# Designing a minibinder against an SCP-2 sterol transfer family protein

The target is an SCP-2 sterol transfer family protein from Actinomycetota.

Target sequence: MSKYLWLSKEWIDESAKLAEGQPERQGATARIQYRIEGGPDGNILYYWIIENGKLIESDLGELDGSEITLVQNYDDAVKIQKLQLDANAAFMQGRMKVEGNIGKLMSLLPVTNSPEYRQLQKDILEITQF

Starting binder: SRAKRELIRAFRDLYNYFKARGAPSAKPMAQILDFLITSDNDTQIKAVMDEFLGPKAYLLRVVGASEELVELFDRLERAFREWLEELS

In silico complex, binder last:
């Protein structure tokens, strides 16, 4: 199976293809900015736009009109991507900073706790080169 | 509602316990507390409290917990249960 460098444009595009199988979930809608700090290439920005549980757009860079910004240090972000640290647990432990509309983040909990999303995380990990 | 006010109060007391001790988890608890106070979305409130009190939450695995911390968690769990009953 082909692997793509984590946080590369190719990795984002291939991850988006894998996300196409996610079920529709009414009301799970958010414009999410990710910021990963302290990595070998400095700070990396990427974003996801989710409408009713479906990934509509993702890309590197800054999202105009983001509703939520998730800030993680690089080492914790690697652990999350490797499924060694649960993202929700990381937030609860204060290892992830959440800025903006926390209600929008909370609307995504049914998605992030679903078996379909957990399988997506595993599928993405299999295509990821660190 | 009275049940929701008790839920908020129980959560605030637990938050103050962690805040007073400089625990890193106090930051997300402050955000959750503000959400509980300002939101009227019962489905989202339930999802937040399920996650906070669930088996994955670090806060629920309090090794060596003081009697005071146990009582604060018990009060919060009772307040959540009572709020859920009000919704039915």
């Amino acid at each position: 199976m082909s692997k793509y460098l984590w946080l590369s444009k190719e990795w984002i595009d291939e991850s988006a293809k894998l996300a196409e199988g996610q079920p529709e979930r009414q009301g799970a809608t958010a414009r999410i900015q990710y910021r990963i700090e302290g990595g070998p290439d400095g700070n990396i920005l990427y974003y996801w736009i989710i409408e009713n549980g479906k990934l509509i757009e993702s890309d590197l860079g800054e999202l105009d009109g983001s509703e939520i910004t998730l800030v993680q240090n690089y080492d914790d972000a690697v652990k999350i991507q490797k499924l060694q640290l649960d993202a929700n647990a990381a937030f609860m432990q204060g290892r992830m900073k959440v800025e903006g509309n926390i209600g929008k983040l909370m609307s995504l909990l049914p998605v992030t706790n679903s078996p379909e999303y957990r399988q997506l995380q595993k599928d993405i990990l299999e295509i990821t080169q660190f | 509602s009275r049940a929701k006010r008790e839920l908020i109060r129980a959560f605030r007391d637990l938050y103050n316990y962690f805040k007073a001790r400089g625990a890193p988890s106090a930051k997300p608890m402050a955000q959750i507390l503000d959400f509980l106070i300002t939101s009227d979305n019962d489905t989202q409130i339930k999802a937040v409290m399920d996650e906070f009190l669930g088996p994955k939450a670090y806060l629920l695995r309090v090794v060596g917990a003081s009697e005071e911390l146990v009582e604060l968690f018990d009060r919060l769990e009772r307040a959540f249960r009572e709020w859920l009953e009000e919704l039915s």

All structures and outcomes here are computed predictions, and none has been confirmed by experiment.

## Mutant 1: positions 24 and 56

P to T at position 24 with K to W at position 56, versus the starting design as reference: predicted to be much weaker. Binder P24, in helix 2, only grazes target Q93 and G94, and K56, in helix 3, has no steady partner. The mutant cannot be placed reliably, so contacts do not explain the loss.

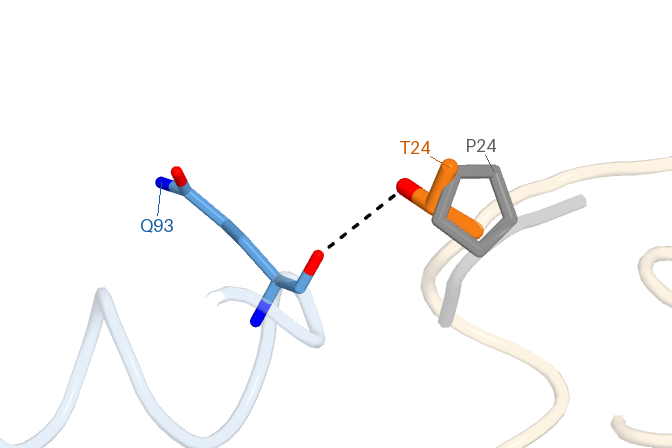
P to T at position 24 near target Q93, with the old side chain gray, the new one orange and target residues blue. Throughout, dashed lines are the polar contacts of just the one model drawn; only those that persist from model to model count as bonds in the text.

## Mutant 2: position 32

The way I see it, I to K at position 32 is a large loss for predicted binding. This helix 2 isoleucine rests against target M92, and with lysine no dependable pose emerges. Burying a charge against methionine is probably too costly.

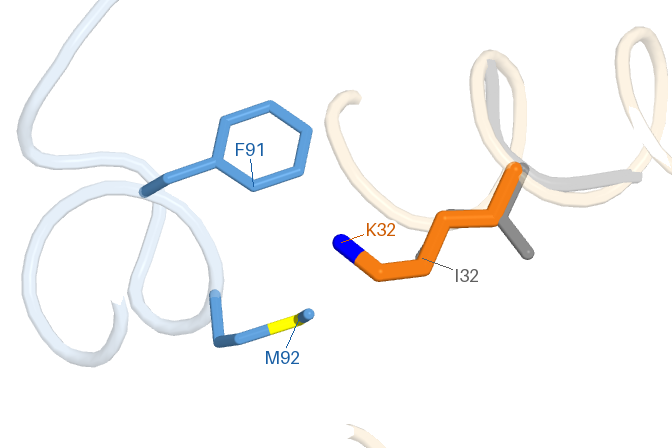
I to K at position 32, overlaid on the reference pose beside target F91 and M92.

## Mutant 3: positions 43 and 55

The predicted affinity conferred by T to E at position 43 and P to Q at position 55 far exceeds that of the reference. Neither original helix 3 residue has a steady contact. Binder E43 just brushes target P110, while Q55 lies against target A89 and M92 and hydrogen-bonds to Q93. Losing a proline may also regularize the helix, though the substitutions are not tested apart. This mutant becomes the reference.

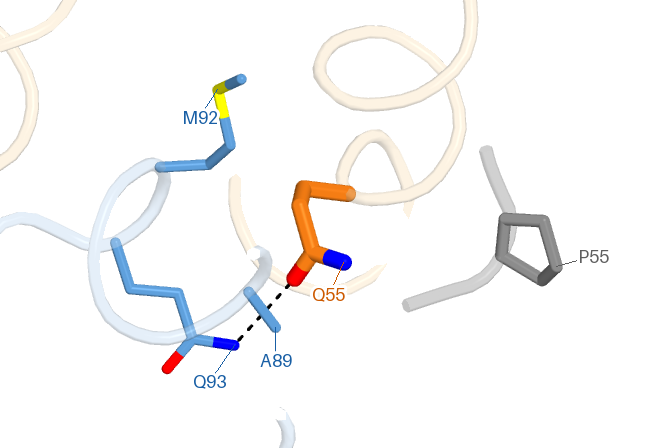
P to Q at position 55 by target A89, M92 and Q93, with the old binder overlaid on the new pose.

## Mutant 4: position 51

E to G at position 51 versus the reference: equivalent in the model. The helix 3 glutamate touches target N88 and hydrogen-bonds to N113, but sits near the like-charged D86. Glycine offers a backbone hydrogen bond to N88 instead. Relief from repulsion may offset the missing side chain. The reference keeps E51.

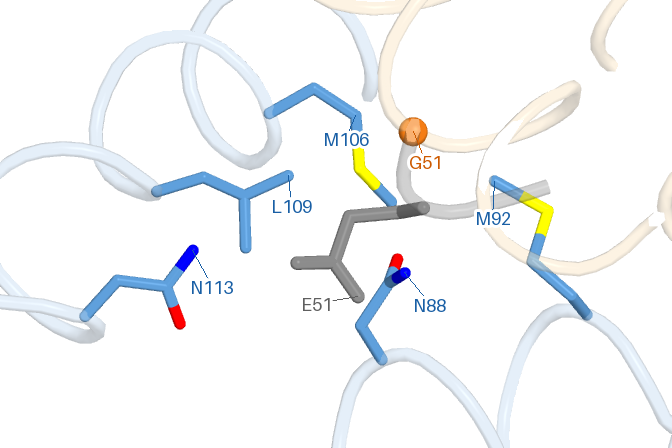
E to G at position 51, with target N88, M92, M106, L109 and N113.

## Mutant 5: position 28

To my eye, P to R at position 28 is a non-event for predicted binding. The helix 2 proline contacts target F91 and G94. Arginine extends to M92 and I102 and hydrogen-bonds to the F91 and M96 backbone, but binder Q31 loses its bond to target V98. The exchange seems to break even, and P28 stays.

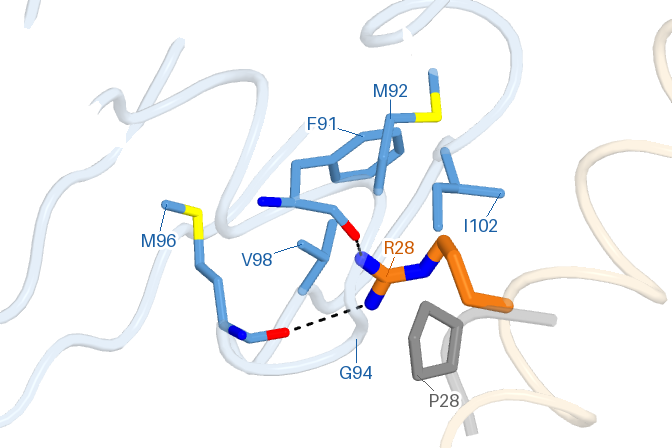
P to R at position 28 among target F91, M92, G94, M96, V98 and I102.

## Mutant 6: positions 27, 28, 31 and 55

With K to D at position 27, P to D at 28, Q to E at 31 and Q to V at 55, modelled affinity falls far behind the reference. No credible pose remains. Acids may suit the nonpolar patch at target F91 and I102 poorly, and neither glutamate nor valine can donate glutamine's side-chain hydrogen bonds. The individual costs are unknown.

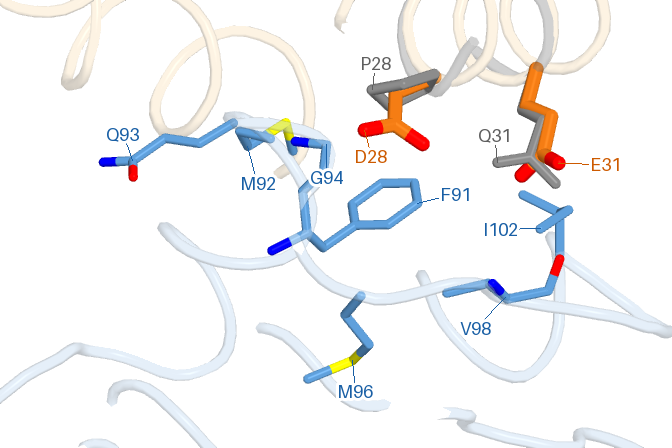
P to D at position 28 and Q to E at 31, overlaid on the reference pose near target F91, V98 and I102.

## Mutant 7: positions 51 and 58

E to R at position 51 with Y to K at position 58, versus the reference: predicted to be much weaker. Binder R51 contacts target N88 and L109 and hydrogen-bonds to T112 and N113, while K58 meets target Q93 as the tyrosine does. These contacts look reasonable and do not explain the drop.

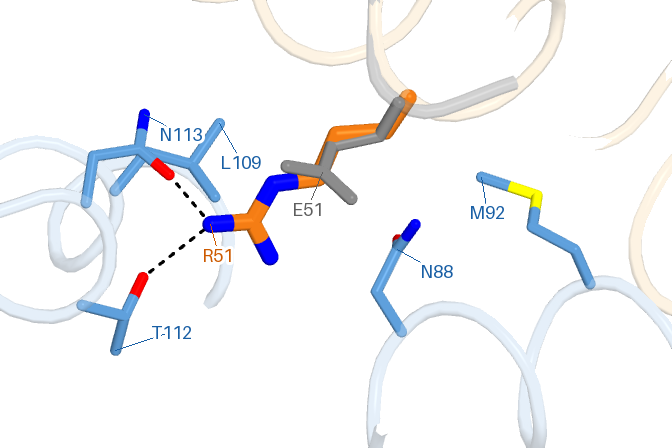
E to R at position 51, with target N88, M92, L109, T112 and N113.

## Mutant 8: position 55

I read Q to Y at position 55 as a loss for predicted binding. Tyrosine still covers target A89 and M92, but hydrogen-bonds to the A89 backbone instead of Q93, and binder E51 slips off target N88. A compact amide that engages Q93 seems to fit better than a ring.

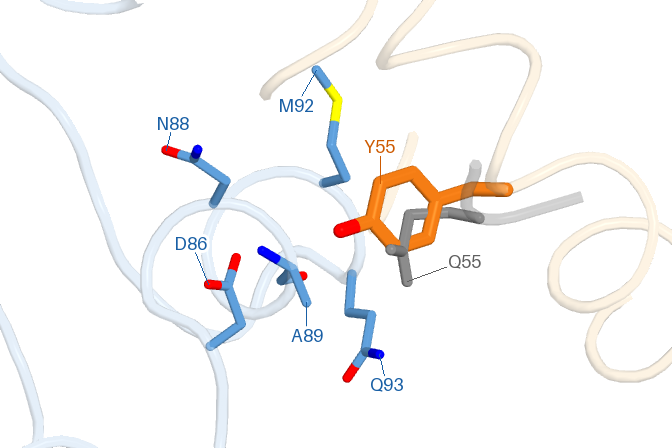
Q to Y at position 55, with target D86, N88, A89, M92 and Q93.

## Mutant 9: position 51

The expected affinity from E to Q at position 51 trails that of the reference. Glutamine removes the repulsion with target D86 and still touches N88, but gives up the N113 hydrogen bond. Glycine also lacks that bond and is tolerated, so it cannot be the whole explanation. Neutralizing the charge is evidently not enough.

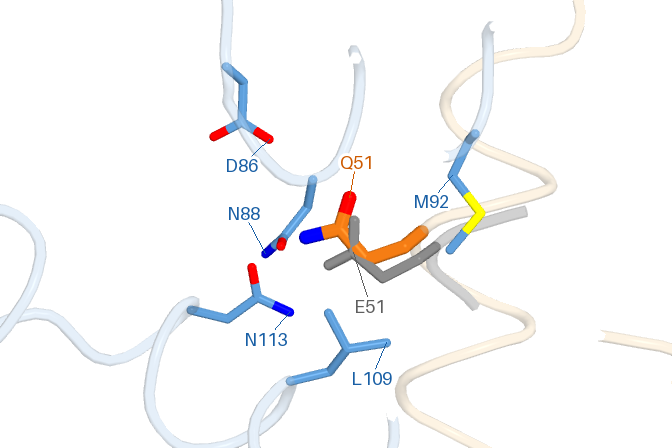
E to Q at position 51, with target D86, N88, M92, L109 and N113.

## Mutant 10: positions 51 and 52

E to R at position 51 with F to L at position 52, versus the reference: weaker in the model. Arginine hydrogen-bonds to target N88, T112 and N113, and leucine retains phenylalanine's contact with M92, but binder Q55 loses its bond to target Q93. Both R51 mutants fare poorly, which makes arginine suspect, although it is never tested alone.

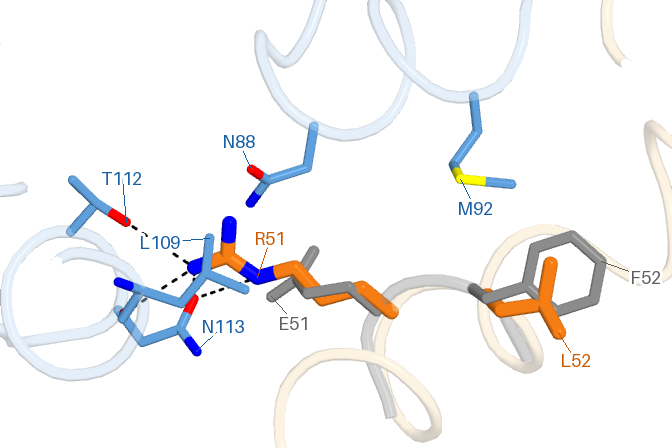
E to R at position 51 and F to L at 52, with target N88, M92, L109, T112 and N113.

## Mutant 11: position 31

As I see it, Q to V at position 31 costs predicted binding. Valine still touches target I102 but cannot hydrogen-bond to the backbone of V98. That exposed strand probably needs a polar partner, and here nothing replaces the glutamine's bond.

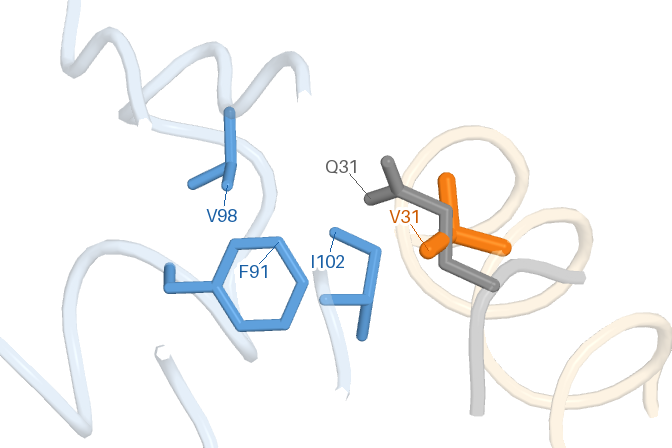
Q to V at position 31, with target F91, V98 and I102.

## Mutant 12: position 59

The computed affinity conferred by L to Q at position 59 exceeds that of the reference. The helix 3 leucine has no steady partner, whereas glutamine skims target M92 and Q93, and binder S25 gains a hydrogen bond to the M92 backbone. A polar residue may suit this rim better, though such light contact explains little. This mutant is the new reference.

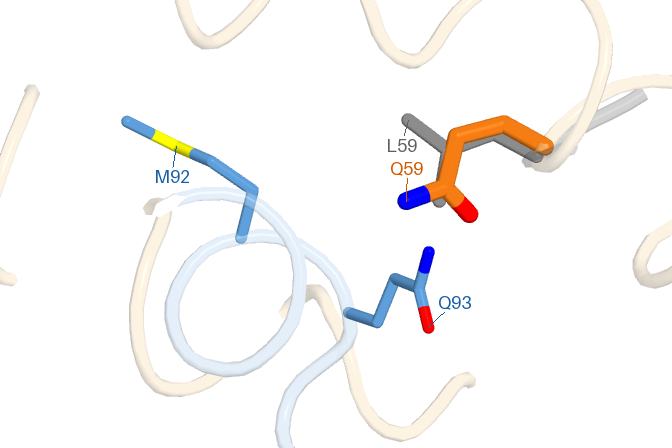
L to Q at position 59 beside target M92 and Q93.

## Mutant 13: positions 55 and 59

Q to N at position 55 with Q to H at position 59, versus the reference: predicted to be equivalent. Asparagine preserves the contacts with target A89 and M92 and the Q93 hydrogen bond, and histidine stays peripheral. Similar polar chemistry apparently suffices. The reference keeps both glutamines.

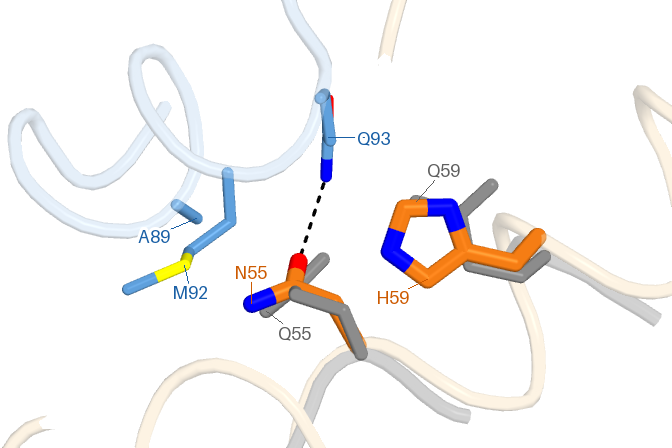
Q to N at position 55 and Q to H at 59, with target A89, M92 and Q93.

## Mutant 14: positions 42, 44, 52 and 55

I take D to N at position 42, Q to D at 44, F to V at 52 and Q to R at 55 to be a heavy loss for predicted binding. Binder position 42 stays clear of the target, and V52 still meets target M92. Binder D44 keeps target S107 but loses M106, while R55 trades the Q93 hydrogen bond for a salt bridge with D86. Either lost contact may matter, and the salt bridge does not rescue the set.

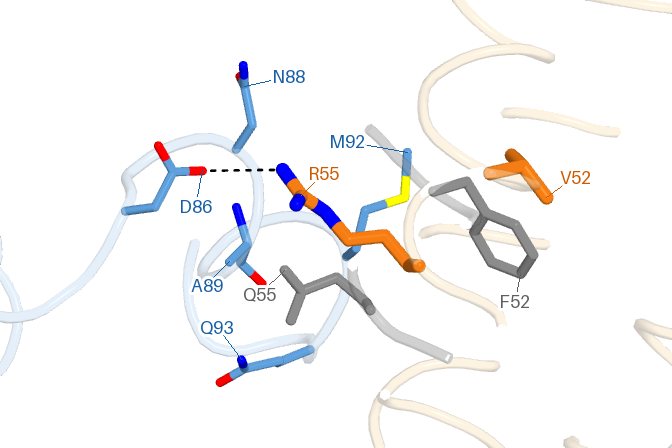
Q to R at position 55 and F to V at 52, with target D86, N88, A89, M92 and Q93.

## Mutant 15: positions 27 and 44

With K to R at position 27 and Q to L at position 44, predicted affinity surpasses that of the reference. Binder R27 lies against target K97, where lysine has no steady contact. Binder L44 keeps glutamine's contacts with target M106 and S107 and adds P110, a largely nonpolar stretch that should welcome leucine. Either could contribute, and both enter the reference.

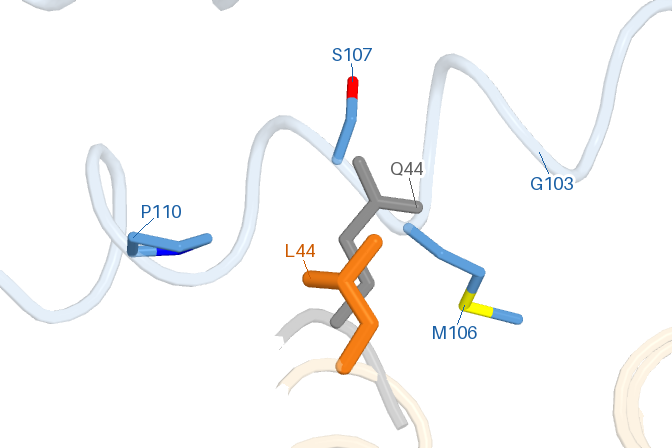
Q to L at position 44, with target G103, M106, S107 and P110.

## Mutant 16: positions 48, 51, 52 and 67

V to A at position 48, E to M at 51, F to V at 52 and E to P at 67, versus the reference: stronger in the model. Binder M51 sheds the repulsion with target D86 and the N113 hydrogen bond, and nestles among N88, F91, M92 and M106. Binder A48 draws back from target M106, perhaps making room. V52 keeps its contact with target M92, and position 67, in helix 4, stays off the interface. Better hydrophobic packing is plausible, but no substitution is isolated. The whole set is carried forward.

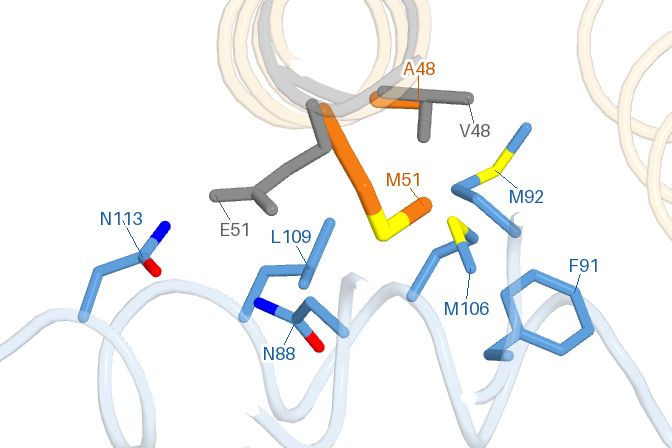
E to M at position 51 and V to A at 48, with target N88, F91, M92, M106, L109 and N113.

## Mutant 17: position 52

To my mind, V to L at position 52 makes no real difference to predicted binding. Both side chains lean on target M92, suggesting some freedom in hydrophobic size. The reference keeps valine.

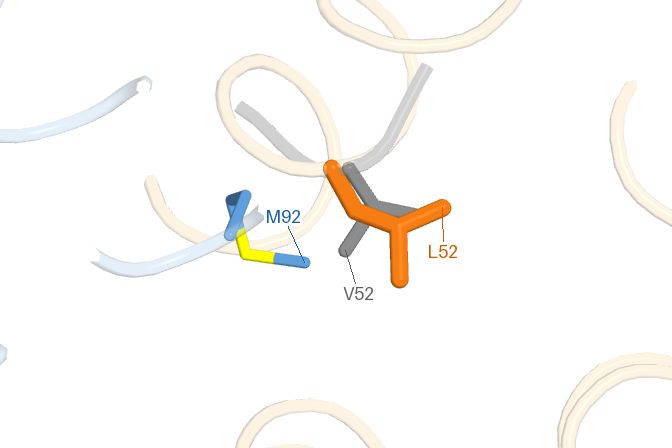
V to L at position 52 beside target M92.

## Mutant 18: position 28

The modelled affinity with P to A at position 28 roughly equals that of the reference. Alanine keeps target F91 but loses M92, and binder S25 loses its bond to the M92 backbone. Neither contact seems essential, and proline is retained.

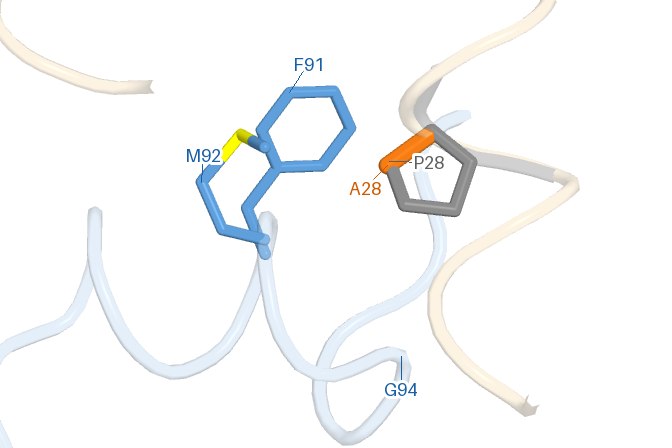
P to A at position 28, with target F91, M92 and G94.

## The resulting design

The best design is mutant 16. It has a confidently modelled interface and is predicted to bind far better than the starting design.

Final binder: SRAKRELIRAFRDLYNYFKARGAPSARPMAQILDFLITSDNDELIKAAMDMVLGQKAYQLRVVGASPELVELFDRLERAFREWLEELS

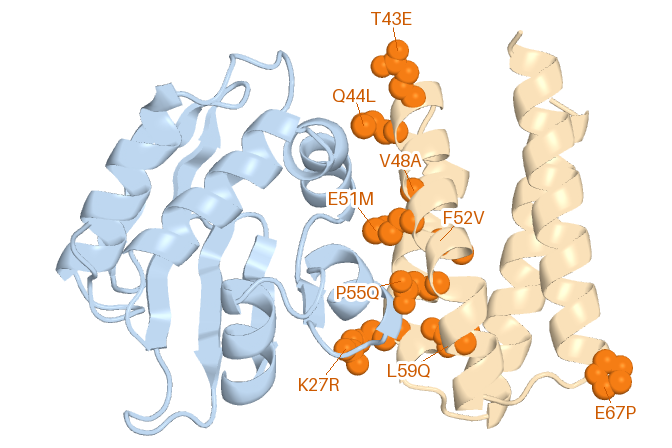
The whole final complex, with the target pale blue, the binder pale orange and side chains that differ from the start as orange spheres.

## What this target wants

The predictions favor hydrophobic cover over target F91, M92 and M106. Binder I32, F35 and M51 supply it, with M51 modelled alongside a small A48. Valine or leucine serves at position 52, and L44 extends the cover to target P110.

Around that core, they favor binder Q31 bonding to the target V98 backbone and an amide at position 55 bonding to target Q93. Binder Y58 also rests on target Q93, R27 leans on target K97, and position 59 does well with a polar residue. Position 28 accepts proline, alanine or arginine.

The single substitutions to avoid are lysine at binder position 32, valine at 31, glutamine at 51 and tyrosine at 55. Arginine at 51 or 55 and acids at 27, 28, 31 or 44 warrant caution, though they are tested only in combinations. Added hydrogen bonds or salt bridges do not by themselves guarantee better predicted binding.